Student: The target is a DUF6515 family protein from Runella sp., possibly just one domain of it: MYVGGIPYFYYSGMFYRSYNNNQYEVIRPPIGAVVTELPADAQGVIVDGDEYFLSYGTYYRAYVNENHQLVYEVVGEQ

The starting binder is a nanobody, numbered sequentially along its chain: QVQLVESGGGSVQAGGSLRLSCAASGSFFSIYITGWYRQAPGKQRELVAAIFHNTSSLYADFVKGRFTISRDNAKNTVYLQMNSLKPEDTAVYYCKARVQGEYQGGGMYDYWGQGTQVTVSS

Predicted structure:
């Protein structure tokens, strides 16, 4: 999965980047990344009338994609 | 373990209404997201509506204001009120819930109900 040409992995609510062939490091969620599930701790917040989900300082916005599936996009940091 | 049981399906004439229920039972700490999906024969399963922990909701564009999702936390039940039903709404309706396990900090798991048939005749 790529955002801005940078590969990332998403597992169990955390984002990872390959450090070398056999190692991964946790990274901040890339802006524009789209995932099919929120982190377990995500909580809803209202900002200027719009709902976001906040997890460890990262905002997600839920939407229904063109295939009628529920997805979540990383849209910002606190 | 968590079980989701859908009910409220049936047959109705076009323009009619139905109210679907999705009742959650079993051992869990909380339910984060509940969605209603539908699948007509030969079609992909598609989201109809979702309700989140904070009670906000989303709808697929084909709903066009006809359906309302809601939740009764005391009963661990999510409802889909379907009004102005059309023949193209005919499908098996499934609920899906994202559930936190028995304890705070427990794992997150997805569960599906077995489905309830909705048939809308012209």
């Amino acid at each position: 999965m790529y955002v801005g040409g940078i590969p990332y992995f998403y597992y169990s609510g955390m984002f990872y980047r390959s450090y070398n062939n056999n190692q991964y490091e946790v990274i901040r969620p890339p802006i524009g990344a789209v995932v099919t599930e929120l982190p377990a701790d995500a909580q809803g917040v209202i900002v200027d009338g719009d709902e976001y989900f906040l997890s460890y300082g990262t905002y997600y916005r839920a939407y229904v994609n063109e295939n009628h599936q529920l997805v979540y996009e990383v849209v910002g940091e606190q | 373990q968590v079980q989701l049981v859908e009910s409220g399906g049936g047959s109705v004439q076009a323009g009619g209404s139905l109210r679907l229920s999705c009742a959650a039972s079993g051992s869990f700490f909380s339910i984060y997201i509940t969605g209603w999906y539908r699948q007509a024969p030969g079609k992909q399963r598609e989201l109809v509506a979702a309700i989140f922990h904070n009670t906000s909701s989303l709808y697929a564009d084909f709903v066009k204001g006809r359906f309302t999702i809601s939740r009764d936390n005391a009963k661990n039940t999510v409802y889909l009120q379907m009004n102005s039903l059309k023949p193209e709404d005919t499908a098996v309706y499934y609920c899906k819930a994202r559930v936190q396990g028995e304890y705070q900090g427990g794992g997150m798991y997805d569960y599906w109900g077995q489905g309830t048939q909705v048939t809308v005749s012209s």

Where do they meet?

Tutor: Mostly on the target's strands, including Gln43 to Ile46, Glu51, Phe53, Ala62 to Val64, His68 to Leu70 and Tyr72, with loop residues around Ala40. All structures and outcomes here are computed predictions, and real binding may differ.

Student: What happens with methionine in place of His53 and tryptophan in place of Asn54, in the binder's CDR2?

Tutor: Predicted affinity increases, making this the working design. Asn54 touched only the target's Glu51, whereas tryptophan also covers Gly44 and Ile46 and hydrogen-bonds to Glu51 through its backbone. Met53 grazes Glu51, where histidine had no lasting contact. Added nonpolar coverage probably helps, though the mutations aren't separated.

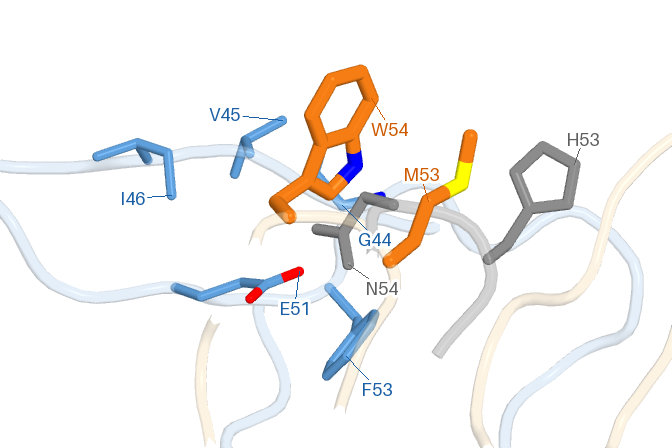
Trp54 and Met53 near target Gly44, Ile46 and Glu51, with old side chains gray, new ones orange and target residues blue. The close-ups each come from a single predicted structure, whose polar contacts are dashed; only those that persist from model to model count as bonds in the text.

Student: And aspartate in place of Tyr32 in CDR1, with glycine in place of Leu58 and glutamate in place of Tyr59 in CDR2?

Tutor: Predicted binding is much weaker, and no reliable pose emerges. Tyr32 lay against the target's Gln43, Leu58 covered Ala62 to Val64, and Tyr59 brushed Val64. Stripping that surface while adding charges may be responsible, but no single mutation can be blamed.

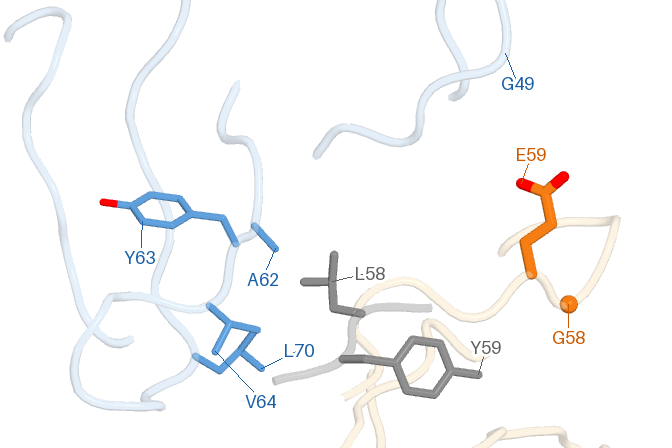
Gly58 and Glu59, overlaid on the earlier pose, near target Ala62, Tyr63 and Val64.

Student: What about leucine in place of Phe52, in CDR2?

Tutor: Predicted affinity increases, and the working design adopts it. Leucine keeps phenylalanine's contacts with the target's Phe53 and Ala62 and adds Glu51. The binder's Met53 gains a backbone hydrogen bond to Glu51, though its Leu58 leaves Val64. A smaller hydrophobic side chain may let the loop settle closer.

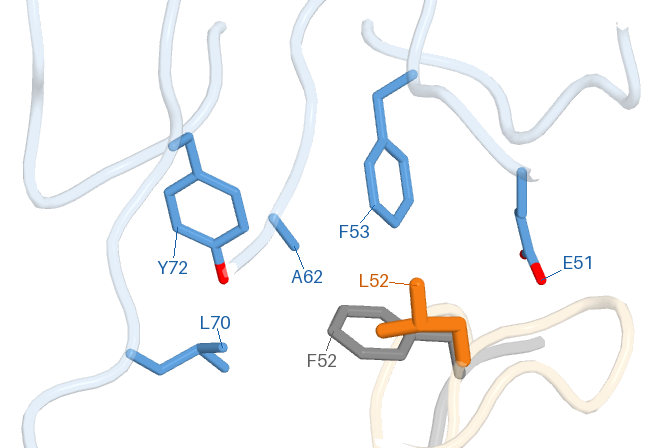
Leucine in place of Phe52, beside target Glu51, Phe53 and Ala62.

Student: Glutamate in place of Ile33, in CDR1?

Tutor: That is predicted to be very harmful. Isoleucine rested against the target's Phe53 and Tyr72. Glutamate hydrogen-bonds to Tyr72 and touches Leu70, but loses Phe53. One hydrogen bond probably cannot repay the cost of putting a charge among these hydrophobic groups.

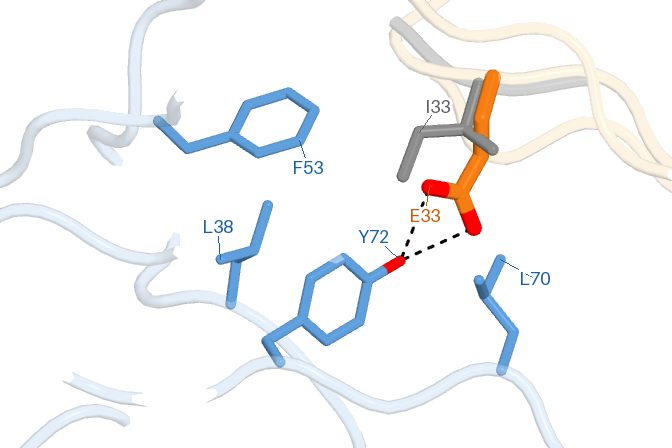
Glutamate in place of Ile33, near target Phe53, Leu70 and Tyr72.

Student: And leucine in place of Ile33?

Tutor: Predicted affinity is about the same, so isoleucine stays. Leucine keeps the target's Phe53 and trades Tyr72 for Leu70. Hydrophobic character seems to matter more here than exact branching.

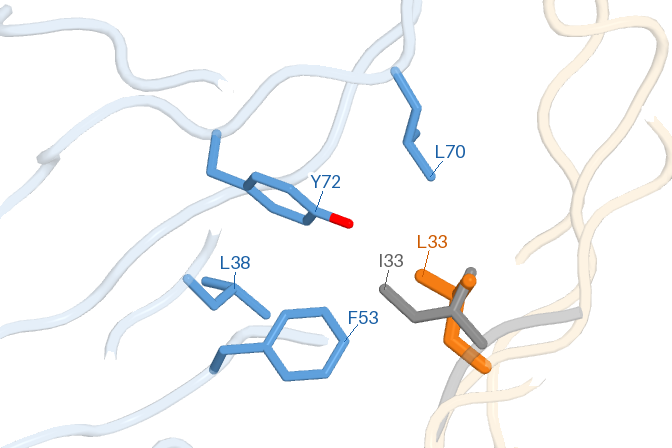
Leucine in place of Ile33, near target Phe53, Leu70 and Tyr72.

Student: What does glycine in place of Leu52 do?

Tutor: Predicted affinity decreases sharply, leaving no dependable pose. Glycine has no side chain to fill leucine's space against the target's Glu51, Phe53 and Ala62, and it may also loosen the loop.

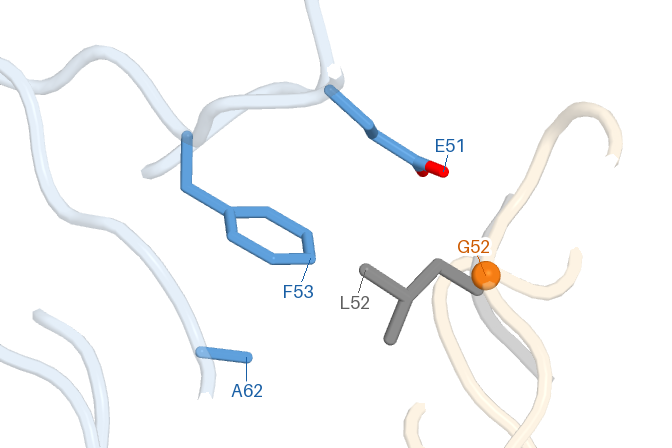
Glycine in place of Leu52, with target Glu51, Phe53 and Ala62.

Student: Suppose we put isoleucine in place of Tyr32, glutamate in place of Leu52 and serine in place of Trp54.

Tutor: Predicted binding is weaker. Ile32 loses tyrosine's hydrogen bond to the target's Gln43. Glu52 gives up Phe53 and Ala62 and brings its negative charge close to Glu51. Ser54 adds a hydrogen bond to Glu51 but abandons Gly44 and Val45. Repulsion and lost coverage could both contribute.

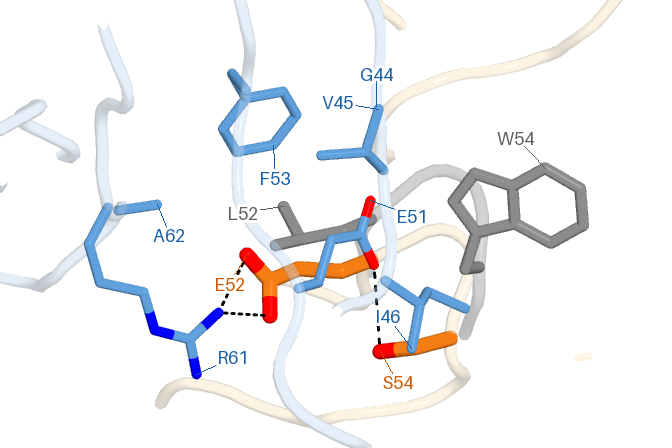
Ser54 and Glu52, near target Gly44, Val45, Glu51 and Phe53.

Student: How about valine in place of Tyr32, phenylalanine in place of Leu52 and lysine in place of Ser56, also in CDR2?

Tutor: Together they are predicted to be harmful. Val32 touches the target's Phe53 but loses Gln43. Lys56 reaches the backbone of Ala62, yet forfeits serine's hydrogen bonds to Glu51. Phe52 has the same partners as leucine, but restoring it undoes an earlier gain, which may explain part of the decline.

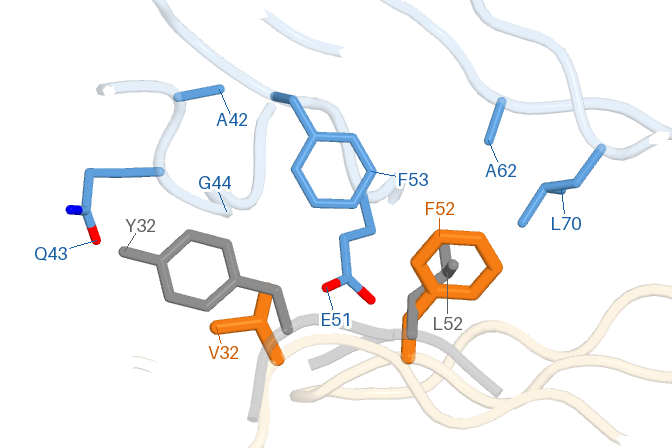
Phe52 and Val32, near target Gln43, Glu51, Phe53 and Ala62.

Student: What about valine in place of Met108, in CDR3?

Tutor: It is predicted to be harmless, without benefit, so methionine remains. The shorter valine only skims the target's Ala40, which methionine lay against, suggesting that this contact contributes little.

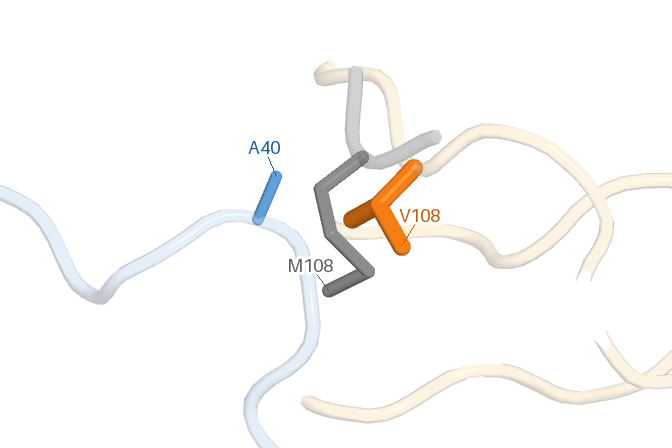
Valine in place of Met108, beside target Ala40.

Student: Isoleucine in place of Ala50, in CDR2?

Tutor: Predicted binding is far weaker, and the complex cannot be placed with confidence. Alanine just reached the target's Leu70. There may be too little room for a bulky, branched side chain, even a hydrophobic one.

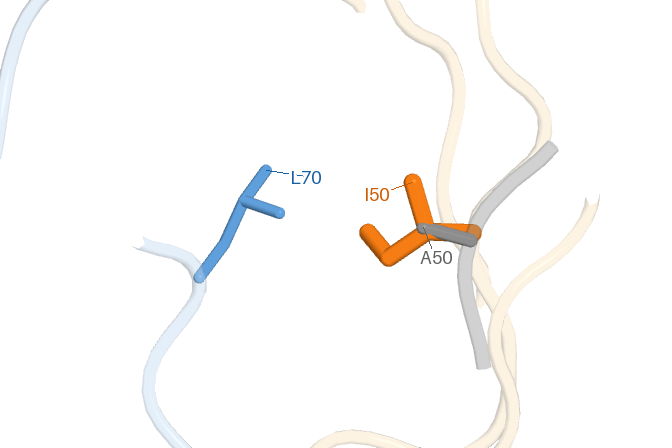
Isoleucine in place of Ala50, with target Leu70.

Student: And arginine in place of Met108?

Tutor: Predicted affinity hardly moves, and the working design is unchanged. Arginine keeps the contact with the target's Ala40 and adds a hydrogen bond to its backbone. That bond may do little more than replace one with water.

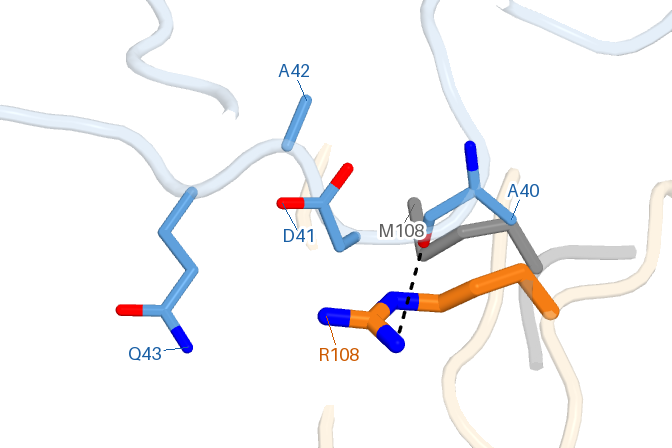
Arginine in place of Met108, near target Ala40 to Gln43.

Student: What of lysine in place of both Leu52 and Met53, with tryptophan in place of Tyr59?

Tutor: Predicted affinity decreases greatly, with no trustworthy pose. Leu52 sat against the target's Glu51, Phe53 and Ala62, Met53 bonded to Glu51 through its backbone, and Tyr59 lightly touched Val64. Glu51 might attract lysines, but burying them beside the target's Phe53 probably costs more. Tryptophan's share is unknown.

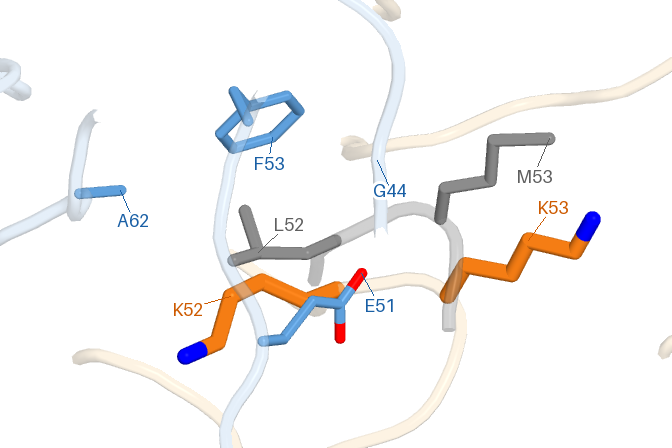
Lys52 and Lys53, with target Gly44, Glu51, Phe53 and Ala62.

Student: Leucine in place of Trp54?

Tutor: Predicted binding is stronger, and this becomes the working design. Leucine loses tryptophan's hydrogen bond to the backbone of the target's Gly44, but still covers Gly44 to Ile46 and Glu51. The binder's Met53 gains Gln43 and its Ala50 meets Leu70, while its Tyr32 and Ile33 lose some contact. The compact side chain may simply seat better.

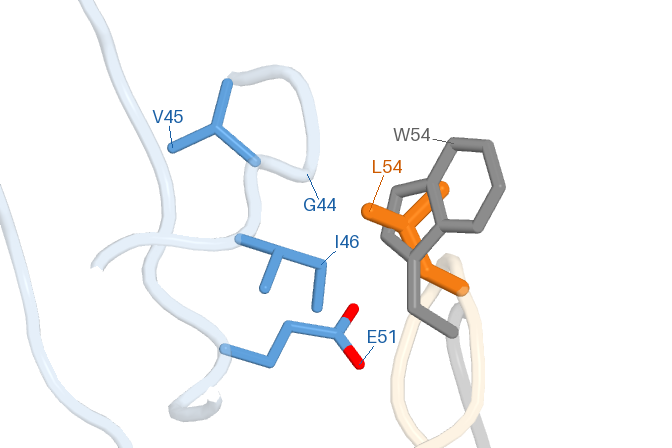
Leucine in place of Trp54, against target Gly44, Val45, Ile46 and Glu51.

Student: How do arginine in place of Ser56 and threonine in place of Arg98, in CDR3, fare?

Tutor: Predicted affinity is essentially level, so neither is kept. The pose shifts. Arg56 keeps the backbone hydrogen bond to the target's Glu51 and gains one to Ala62, but approaches the similarly charged Arg61. Thr98 loses arginine's bond to the backbone of Leu38. Gains and losses may cancel.

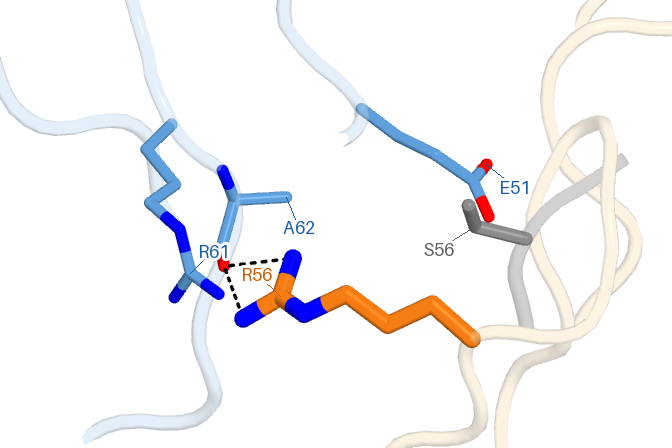
Arginine in place of Ser56, near target Glu51, Arg61 and Ala62.

Student: Serine in place of Met53?

Tutor: Predicted affinity decreases steeply. In the working design, methionine spans the target's Ala42, Gln43, Gly44 and Phe53. Serine loses all that, keeping the backbone hydrogen bond to Glu51 and adding another. The long nonpolar side chain appears to be worth much more than the new bond.

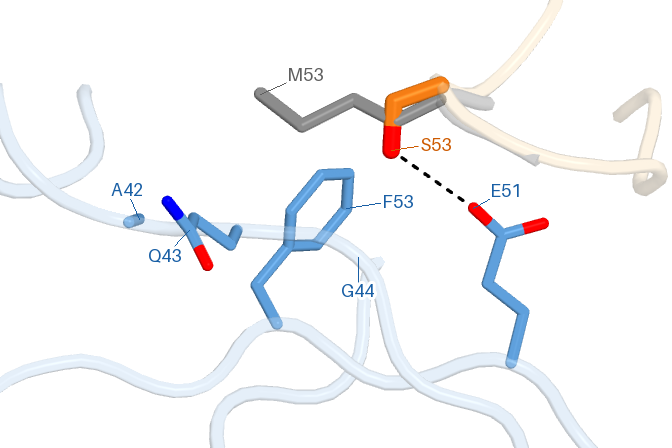
Serine in place of Met53, near target Ala42 to Gly44, Glu51 and Phe53.

Student: What about lysine in place of Tyr32, glycine in place of Thr55 in CDR2, and leucine in place of Arg98?

Tutor: The combination is predicted to be helpful and is carried forward. Tyr32 had only a glancing contact with the target's Phe53, and neither Lys32 nor Leu98 has a lasting partner. Backbone hydrogen bonds go missing too, between Thr55 and the target's Glu51 and between Arg98 and Leu38. The binder's Ile33 does regain Phe53 and Tyr72, but the contacts don't clearly explain the improvement or single out a mutation.

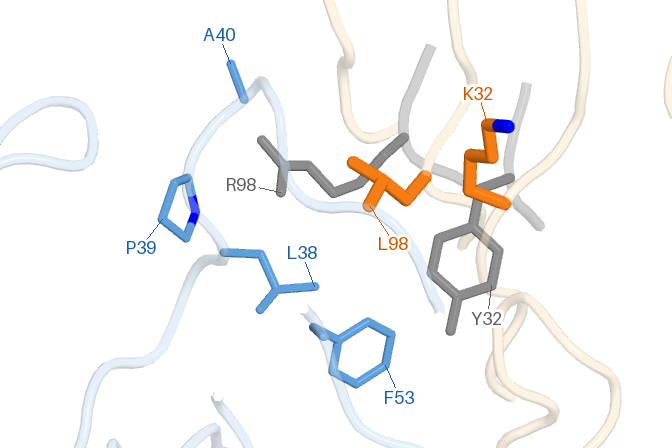
Leu98 and Lys32, near target Leu38, Pro39, Ala40 and Phe53.

Student: And serine in place of Leu54?

Tutor: That is predicted to be strongly harmful. Serine hydrogen-bonds to the target's Glu51 but uncovers Gly44, Val45 and Ile46, and the binder's Leu52 loses Phe53 and Ala62. Leu54 therefore seems to support its neighbour as well as covering its own patch.

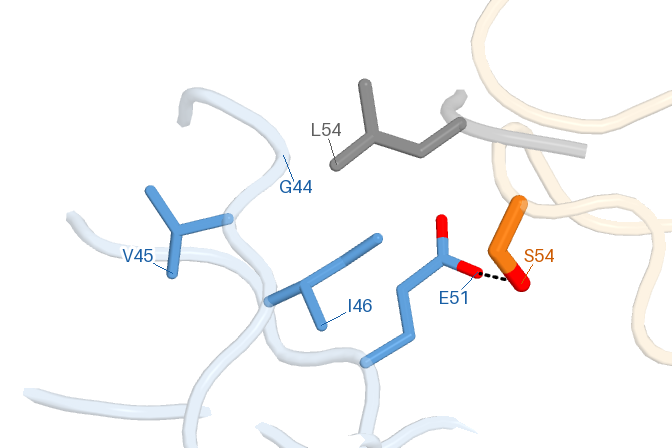
Serine in place of Leu54, near target Gly44, Val45, Ile46 and Glu51.

Student: What happens with valine in place of Ile31 in CDR1, tyrosine in place of Lys32 and leucine in place of Met108?

Tutor: Predicted binding is much the same, so the working design stands. Position 31 has no steady contact either way, and Leu108 meets the target's Ala40 as methionine did. Tyr32 gains hydrogen bonds to Ala42 and Gln43 and touches Phe53. However, the binder's Met53 loses Gln43 and Gly44, and its Leu52 loses Phe53, perhaps offsetting that.

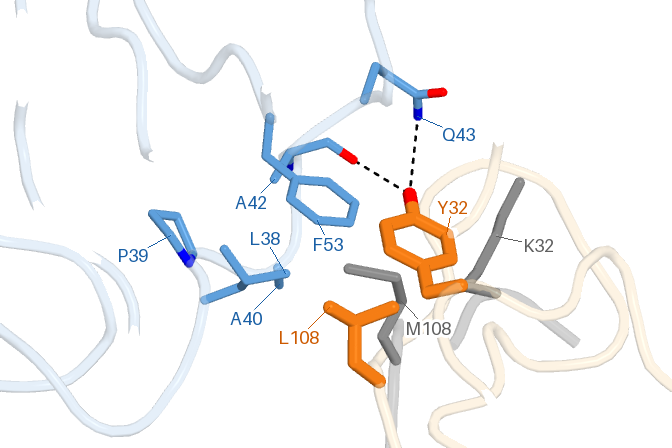
Tyr32 and Leu108, near target Ala40, Ala42, Gln43 and Phe53.

Student: Which candidate comes out best overall?

Tutor: The one carrying Lys32, Leu52, Met53, Leu54, Gly55 and Leu98. Its modelled interface is confident, and its predicted binding is far stronger than the starting design's: QVQLVESGGGSVQAGGSLRLSCAASGSFFSIKITGWYRQAPGKQRELVAAILMLGSSLYADFVKGRFTISRDNAKNTVYLQMNSLKPEDTAVYYCKALVQGEYQGGGMYDYWGQGTQVTVSS

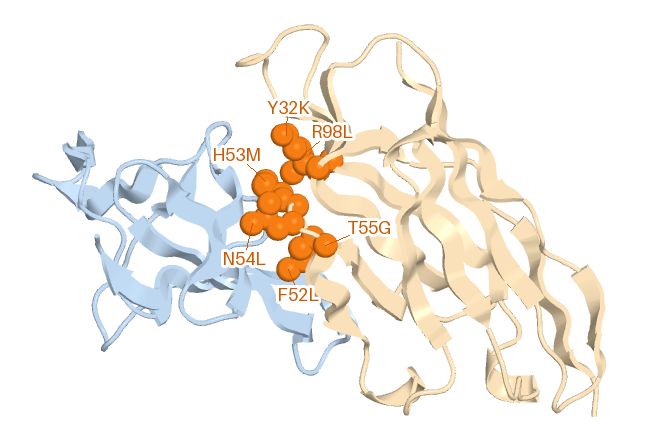
The final complex, with the target pale blue, the binder pale orange and side chains that differ from the start as orange spheres.

Student: So what does this target want from a binder?

Tutor: The predictions favor a hydrophobic CDR2 laid across its strands. That means leucine at 52 against the target's Phe53 and Ala62, methionine at 53 over Ala42 to Gly44, and leucine at 54 over Gly44 to Ile46. Leucine does better than the aromatics tried at 52 and 54. Binder position 33 suits isoleucine or leucine, and position 50 apparently needs to stay small.

The target's Glu51 takes hydrogen bonds from the CDR2 backbone and Ser56, and the binder's Leu58 covers Ala62 and Tyr63. Framework residues, including Glu46, Leu47, Asp61 and Phe62, hold the region around the target's His68, though no candidate varies them. Binder position 108 tolerates varied side chains.

The predictions argue against charge at 33, glycine at 52, bulk at 50 and probably charge at 52 or 53. They also disfavor trading hydrophobic coverage at 53 or 54 for a serine's hydrogen bond.